Antibody Fv variants against a SnoaL-like domain-containing protein

Target, from Gammaproteobacteria: MAQDIEHLTAALAEFYAELAPADLERVDEFYAPDAHFRDPFNDVRGTPAIRAIYRHMFAQLDNPRFEVLHWACRDDWACILWRFRFSARRLAGGRPLEVEGMSRVRFDAAGRVAAHHDYWDPAAIYRHIPVLRGLLALLQRRLSATT

Starting Fv, heavy (HC) and light (LC) chains, each numbered sequentially: VH: QVQLVQSGAEVKKPGSSVKVSCKASGYTFTDYYLHWVRQAPGQGLEWIGYIDPKTGNTEYNQKFKDKATITADESTNTAYMELSSLRSEDTAVYYCARFAPIPHYWGQGTLVTVSS VL: DIQMTQSPSTLSASVGDRVTITCSASSSLFSAHWYQQKPGKAPKLLIYTTSYLQSGVPARFSGSGSGTEFTLTISSLQPDDFATYYCHQNKSGRATFGQGTKVEVK

Structure prediction before any mutation:
């Protein structure tokens, strides 16, 4: 029996908003065993690989956390808008950083995430790497429609 | 349809043990944590712990770590909670519950009475 | 573990009254959940994720709050609403409950 898409989306939003290292084993409560996960750096299948992505995040970043801003759902799809906050010693002198992004998810008939695609701008990271910062500034001047 | 059906009421003597069962149906048993919650007569709800049926991993409220043992049997879709060294203070209704995706699913409760 | 403190512990009210129950968390939460429980029965989910009504729950029930403060409101108390109410959080799988608020006939 298909579950209520609003229940599923609210639960997933709560999972993200409160995600901590102890929650990595709970990925199975939300994701299908063969779920497809994609973001700017990763394209994987299966809950072991999804868990590894989150474990890597907690290992590389200081105090990584999501703030859920909004969500919407329809049929078997949901979109969750979020702000991701973190710091890292090798970026921006360790100052707190944030990236806005969106997760597009599709639920299967059993109510588990079968597909998960994170959309966010990786330039938010690259602009804090000296060589890339200069190149990105040049490109932005060339590509911007205003001053 | 998700159902959690618990074993019947138990009357036990102090010092003995009891094993309460919770049979799950209507969903994939190994995909969800199963929680145990107690309610002493006239008291509020207290979380005991959970089990991940897929791995057998458990977490406990510190208060109950030396009292309760939670297990699961995948072949029968059944979780168990064993209470050891029973005392009169262990008299309570014990619930199993599934809190995901939202905390809606509860067993009917099992009354355990400890008296001499 | 996150402590949930409800207020009041007991509330005397009449049919038609507006009832407000508060729940305070010892640290910040994304959301809290609310249950109704009648004697001899399992808790019944009323409100999930702070403000969403569970299916079949009358519109007179509402929830609000954020951070550490959460509120359950019954806009016009009905005879069926005399019961005990609990707030609940499940962050990281480690659940805790408020101590309960008994709503009884005045």

All structures and binding outcomes below were computed, not measured.

1. LC Thr49Phe was predicted to bind far worse than the starting design, which remained the template. This CDR-L2 threonine had packed against target Ala10, whereas the variant could not be placed reliably. An aromatic ring was probably too bulky so close to the helix.

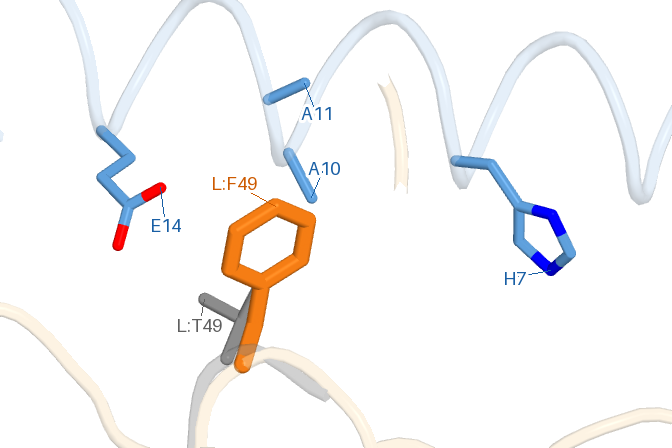
LC Thr49Phe near target His7, Ala10, Ala11 and Glu14, with the old side chain gray, the new one orange and target residues blue. Each close-up shows one of several predicted models, with close polar atoms joined by dashes; the description keeps to bonds found in a majority of the models.

2. With HC Arg98Tyr, the modelled interface deteriorated sharply. The arginine had no consistent target contact, so contacts did not explain why the binding mode became uncertain. It may have supported the shape of CDR-H3 from the loop's base.

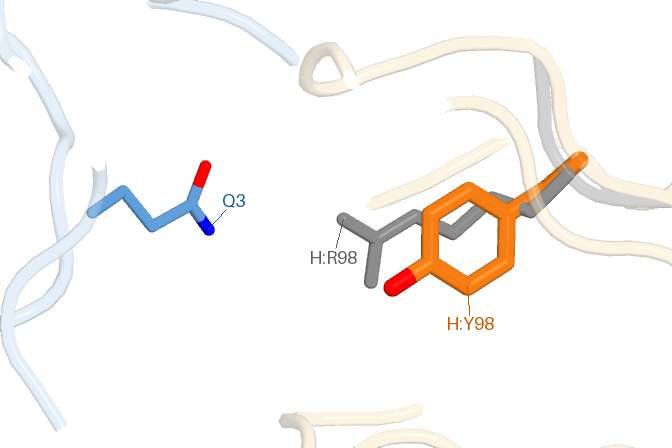
HC Arg98Tyr overlaid on the template's pose, with target Gln3.

3. HC Asp52Asn was superior by the score and became the template. The CDR-H2 aspartate had made no lasting contact, but asparagine hydrogen-bonded to target Glu25, as HC Tyr33 and HC Asn57 now did too. HC Asp31 gained a backbone hydrogen bond with target Glu29. Exchanging a carboxylate for a neutral donor likely removed repulsion and let the loop settle around the glutamate.

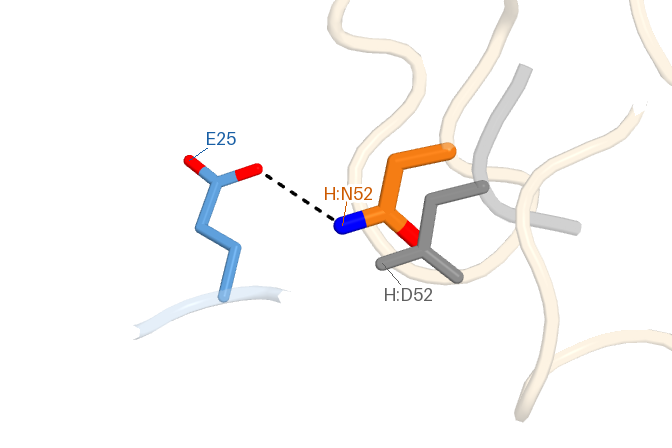
HC Asp52Asn beside target Glu25.

4. HC Thr55Ser left predicted binding essentially unchanged and was not kept. Both residues only grazed target Glu25, and the methyl group seemed to matter little.

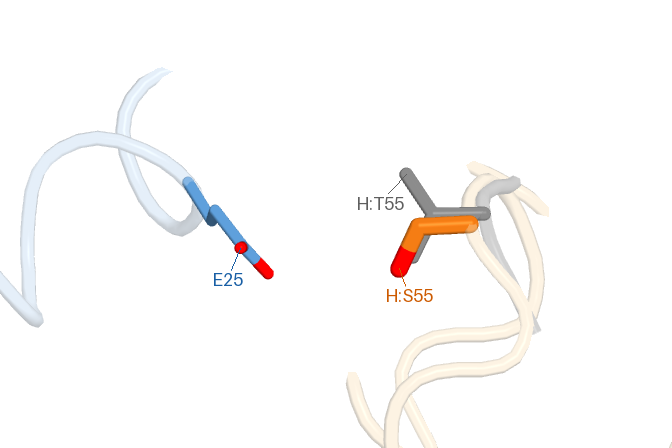
HC Thr55Ser beside target Glu25.

5. HC Asp31Asn + LC Ser31Tyr + LC Gly93Arg was far inferior by the score, with no dependable pose. In the template, HC Asp31 formed a salt bridge with target Arg112, LC Ser31 hydrogen-bonded to target Glu14, and LC Gly93 brushed target Arg26. Crowding by tyrosine or repulsion between arginines was plausible, but no replacement was isolated.

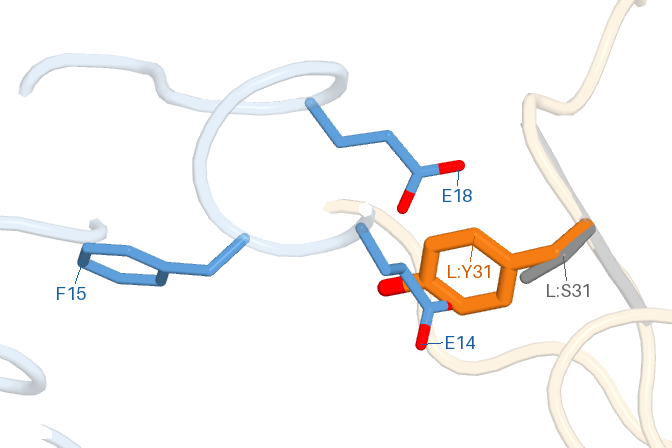
LC Ser31Tyr overlaid on the template's pose, with target Glu14, Phe15 and Glu18.

6. The modelled interface deteriorated with HC Pro101Leu. The CDR-H3 proline had rested on target Leu8, while leucine packed against target Phe30 instead. HC Asp31 also lost its like-charge approach to target Asp28, without rescuing the variant. The larger side chain may have fitted poorly between the helices.

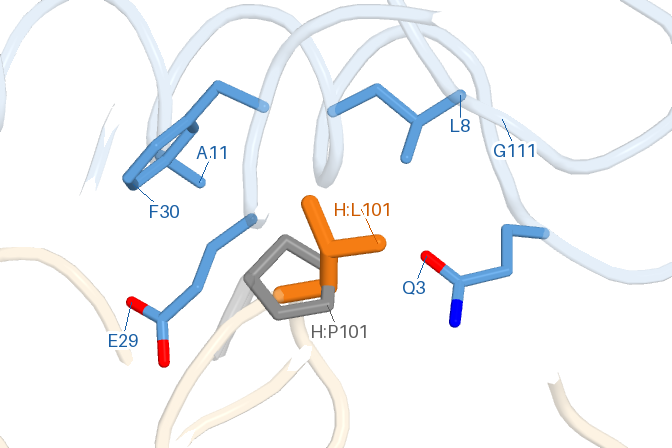
HC Pro101Leu among target Gln3, Leu8, Ala11, Glu29, Phe30 and Gly111.

7. HC Tyr33Leu + HC Thr55Ser + LC Leu29Val was predicted to bind better, and all three replacements entered the template. HC Leu33 gave up tyrosine's hydrogen bond to target Glu25 but packed against Glu25, Arg26 and Glu29, keeping the backbone bond to Glu29. HC Ser55 now hydrogen-bonded to that same Glu25, and HC Asn52 reached its backbone. LC Val29, like leucine, only skimmed target Glu18. Some packing on target Leu8, Val68 and Trp71 was lost. The smaller HC residue 33 perhaps let CDR-H2 close in, though its effect was not separated from the others.

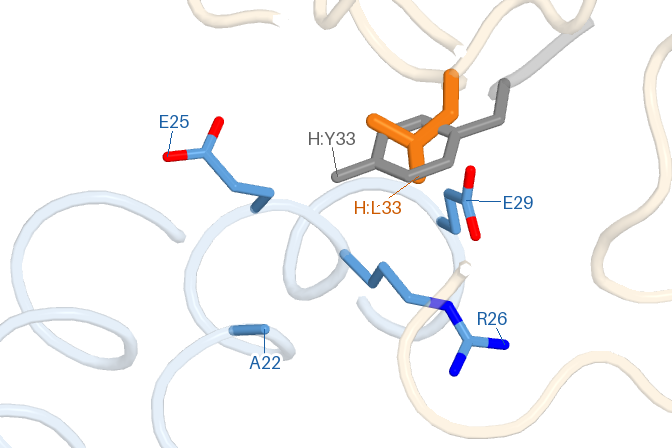
HC Tyr33Leu with target Ala22, Glu25, Arg26 and Glu29.

8. For HC Leu33Ile + LC Phe30Glu + LC Ser92Leu, predicted binding was much worse and the pose uncertain. LC Phe30 had lain across target Ala13, Glu14, Ala17 and Glu18, so glutamate would have traded broad packing for charge repulsion. Leucine could not reproduce the hydrogen bond from LC Ser92 to target Asp23, and isoleucine's branching may have disturbed the packing at HC 33. Any of these could have contributed.

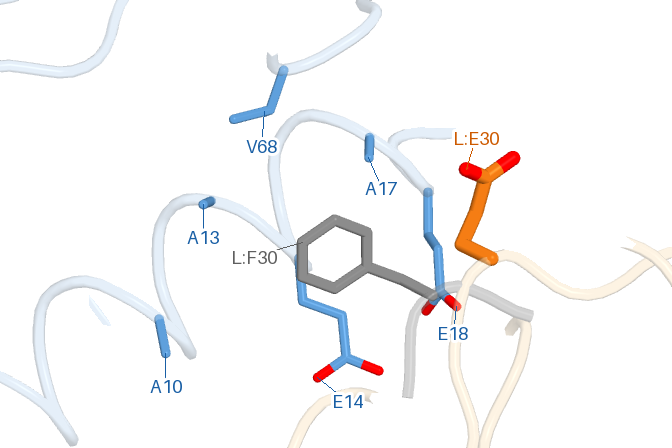
LC Phe30Glu with target Ala10, Ala13, Glu14, Ala17, Glu18 and Val68.

9. HC Tyr32Trp + HC Asn52Lys + LC Tyr52Thr proved far inferior by the score and had no well-defined placement. The original residues had respectively packed on target Glu29, hydrogen-bonded to target Glu25, and covered target Glu6, His7 and Ala10. Lysine offered a complementary charge but might have been too long, while threonine could hardly cover the same surface as tyrosine.

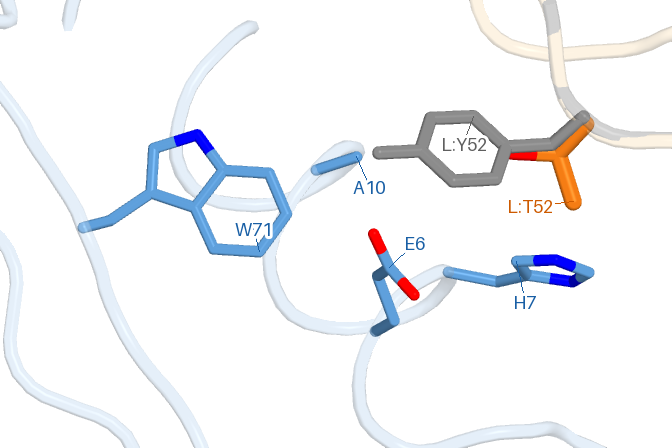
LC Tyr52Thr overlaid on the template's pose, with target Glu6, His7, Ala10 and Trp71.

10. Under HC Ile102Thr + LC Ser31Arg + LC Leu53Asn, the modelled interface deteriorated greatly, leaving no trustworthy pose. HC Ile102 had packed on target His7 and Leu8, whereas LC Leu53 was only at the edge of that histidine. Reduced hydrophobic packing may have hurt, or arginine may have lacked room where serine had bonded to target Glu14.

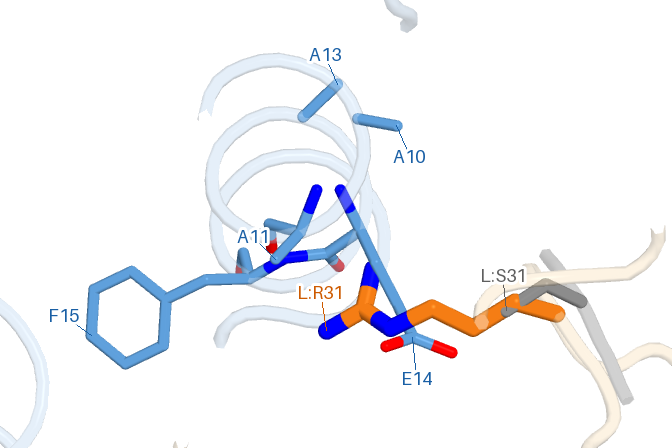
LC Ser31Arg overlaid on the template's pose, with target Ala10, Ala11, Ala13, Glu14 and Phe15.

11. HC Asp31Ser + HC Tyr32Phe + HC Pro103Val was about level by the score, so the template stood. Serine kept the backbone bond with target Glu29 and lost both the salt bridge to target Arg112 and the unfavorable approach to target Asp28, changes that may have cancelled. Phenylalanine packed on target Glu29 as tyrosine had. Neither residue at HC 103 made a consistent contact.

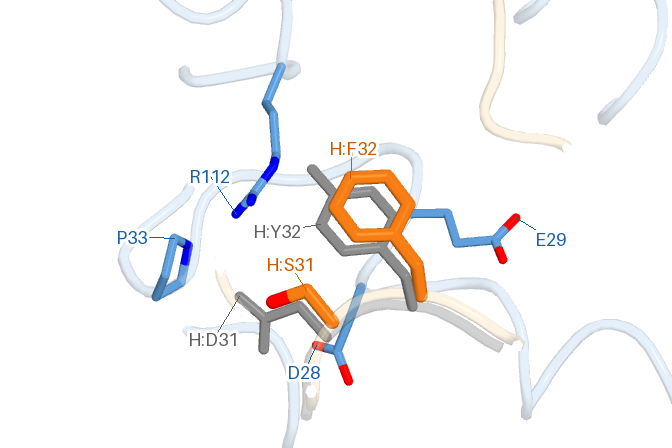
HC Asp31Ser and HC Tyr32Phe with target Asp28, Glu29, Pro33 and Arg112.

12. HC Ser55Pro + HC Ile102Glu + LC Ser31Asn was predicted to bind far worse, and its position on the target was unresolved. Proline removed the hydroxyl bonded to target Glu25, glutamate put charge where isoleucine had met target Leu8, and asparagine lengthened the partner of target Glu14. Their individual costs remained unknown.

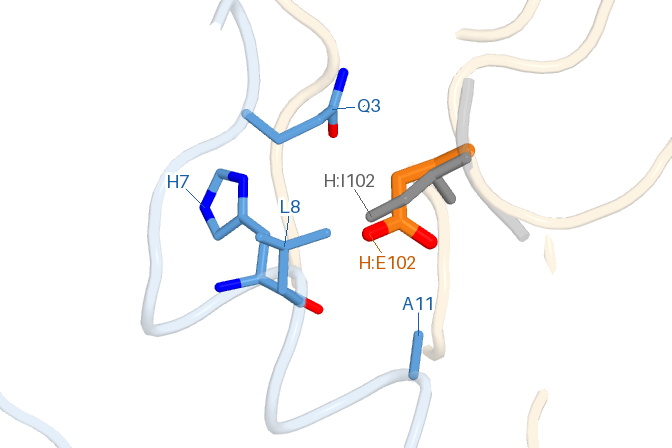
HC Ile102Glu overlaid on the template's pose, with target Gln3, His7, Leu8 and Ala11.

13. With HC Tyr32Phe + HC Pro103Glu + LC Tyr48Gly, the modelled interface improved, and this became the template. HC Phe32 preserved packing on target Glu29, and HC Glu103 just reached target Met1. Glycine at framework position LC 48 surrendered tyrosine's packing and hydrogen bond with target His7, but LC Thr49 gained a bond to that histidine. Removing the ring may have allowed a closer fit, although the contacts did not clearly explain the gain.

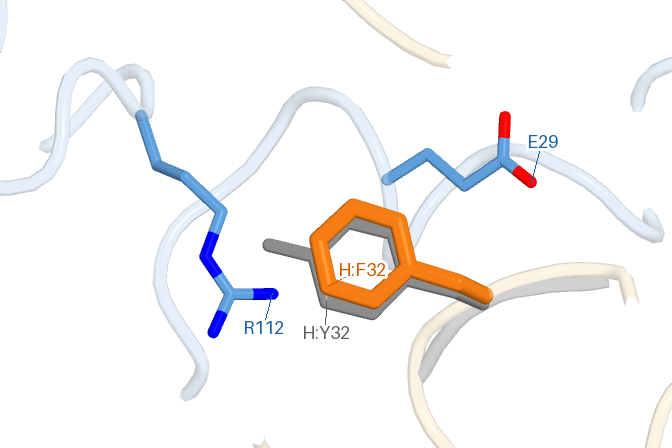
HC Tyr32Phe with target Glu29 and Arg112.

14. HC Pro101Ala made little difference to predicted binding and was not adopted. Proline had by now been packing on target Phe30, whereas alanine only grazed target Ala11. Together with the leucine variant, this suggested that compactness mattered more than that contact.

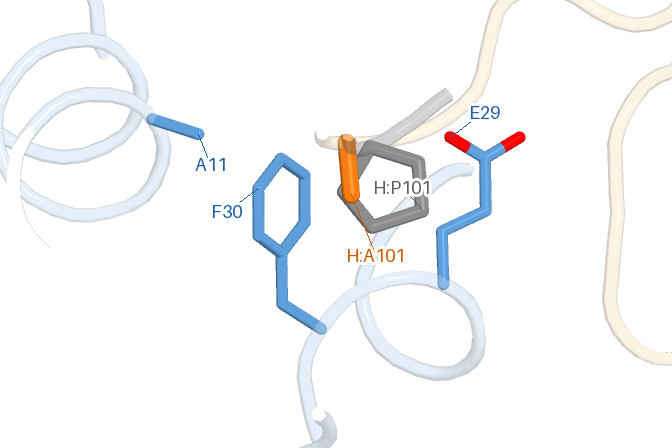
HC Pro101Ala with target Ala11, Glu29 and Phe30.

15. HC Asp31Gly + HC Leu33Arg + HC Ala100Tyr was inferior by the score. Arginine formed salt bridges with target Asp23 and Glu25 but came close to the like-charged Arg26. Glycine lost the salt bridge to target Arg112 and the backbone bond with Glu29, and tyrosine packed on target Arg26 where alanine had met Glu29. HC Ser55 lost its bond to target Glu25, and HC Asn52 its bond to that residue's backbone. The new ion pairs apparently did not repay these losses.

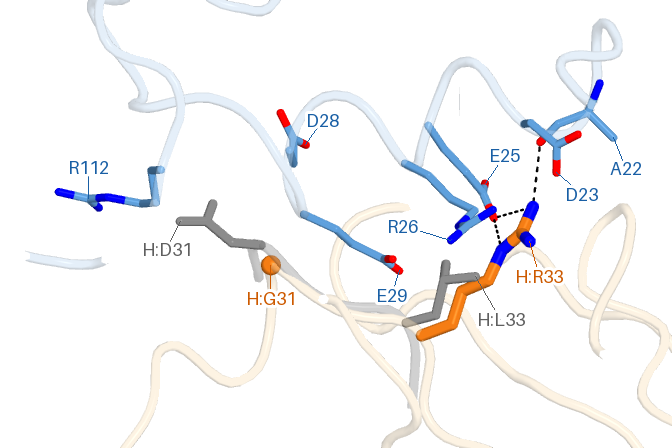
HC Leu33Arg and HC Asp31Gly with target Ala22, Asp23, Glu25, Arg26, Asp28, Glu29 and Arg112.

16. The modelled interface held steady with HC Ser55Thr, and serine was retained. Threonine also hydrogen-bonded to target Glu25, suggesting that either small hydroxyl residue served.

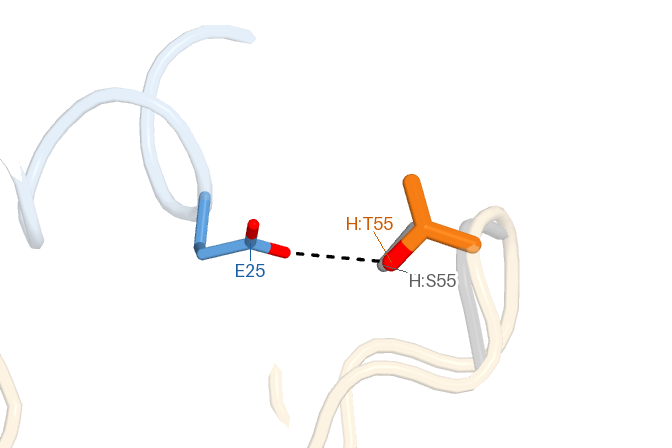
HC Ser55Thr beside target Glu25.

The best design was variant 13, which had a confidently modelled interface and was predicted to bind far better than the start. It carried HC Tyr32Phe + HC Tyr33Leu + HC Asp52Asn + HC Thr55Ser + HC Pro103Glu + LC Leu29Val + LC Tyr48Gly.

Final sequence: VH: QVQLVQSGAEVKKPGSSVKVSCKASGYTFTDFLLHWVRQAPGQGLEWIGYINPKSGNTEYNQKFKDKATITADESTNTAYMELSSLRSEDTAVYYCARFAPIEHYWGQGTLVTVSS VL: DIQMTQSPSTLSASVGDRVTITCSASSSVFSAHWYQQKPGKAPKLLIGTTSYLQSGVPARFSGSGSGTEFTLTISSLQPDDFATYYCHQNKSGRATFGQGTKVEVK

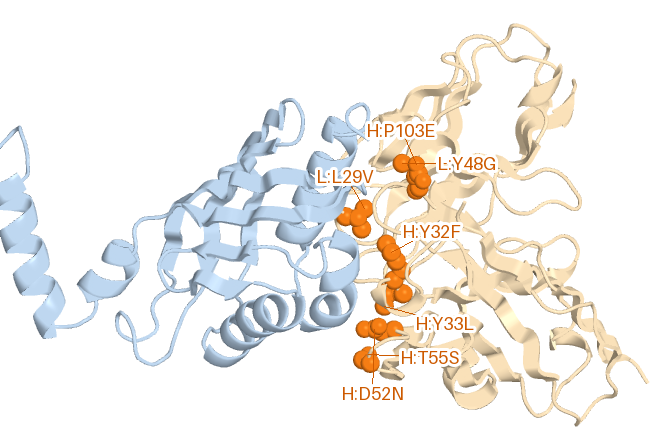
The whole final complex, with the target pale blue, the binder pale orange and side chains differing from the start as orange spheres.

The predictions favored small neutral donors around target Glu25: asparagine at HC 52 and 57, and serine or threonine at HC 55. Along target Glu25 to Glu29, they favored leucine at HC 33, phenylalanine or tyrosine at HC 32, and backbone hydrogen bonds to Glu29. HC Lys54 paired with target Asp28, while the salt bridge from HC Asp31 to target Arg112 appeared dispensable.

On the target's first helix, the favored design used hydrophobic HC Ile102 against His7 and Leu8, aromatic LC Tyr52 and LC Phe30 for broad packing, and small hydroxyl residues at LC 49 and 31 for His7 and Glu14. LC Ser92 similarly served target Asp23.

Single replacements argued against aspartate at HC 52, bulk at LC 49 or HC 101, and tyrosine in place of HC Arg98. Combined variants argued less firmly against enlarging LC Ser31, making HC 102 polar, placing an acid at LC 30, or adding long basic side chains merely because the target's surface was acidic.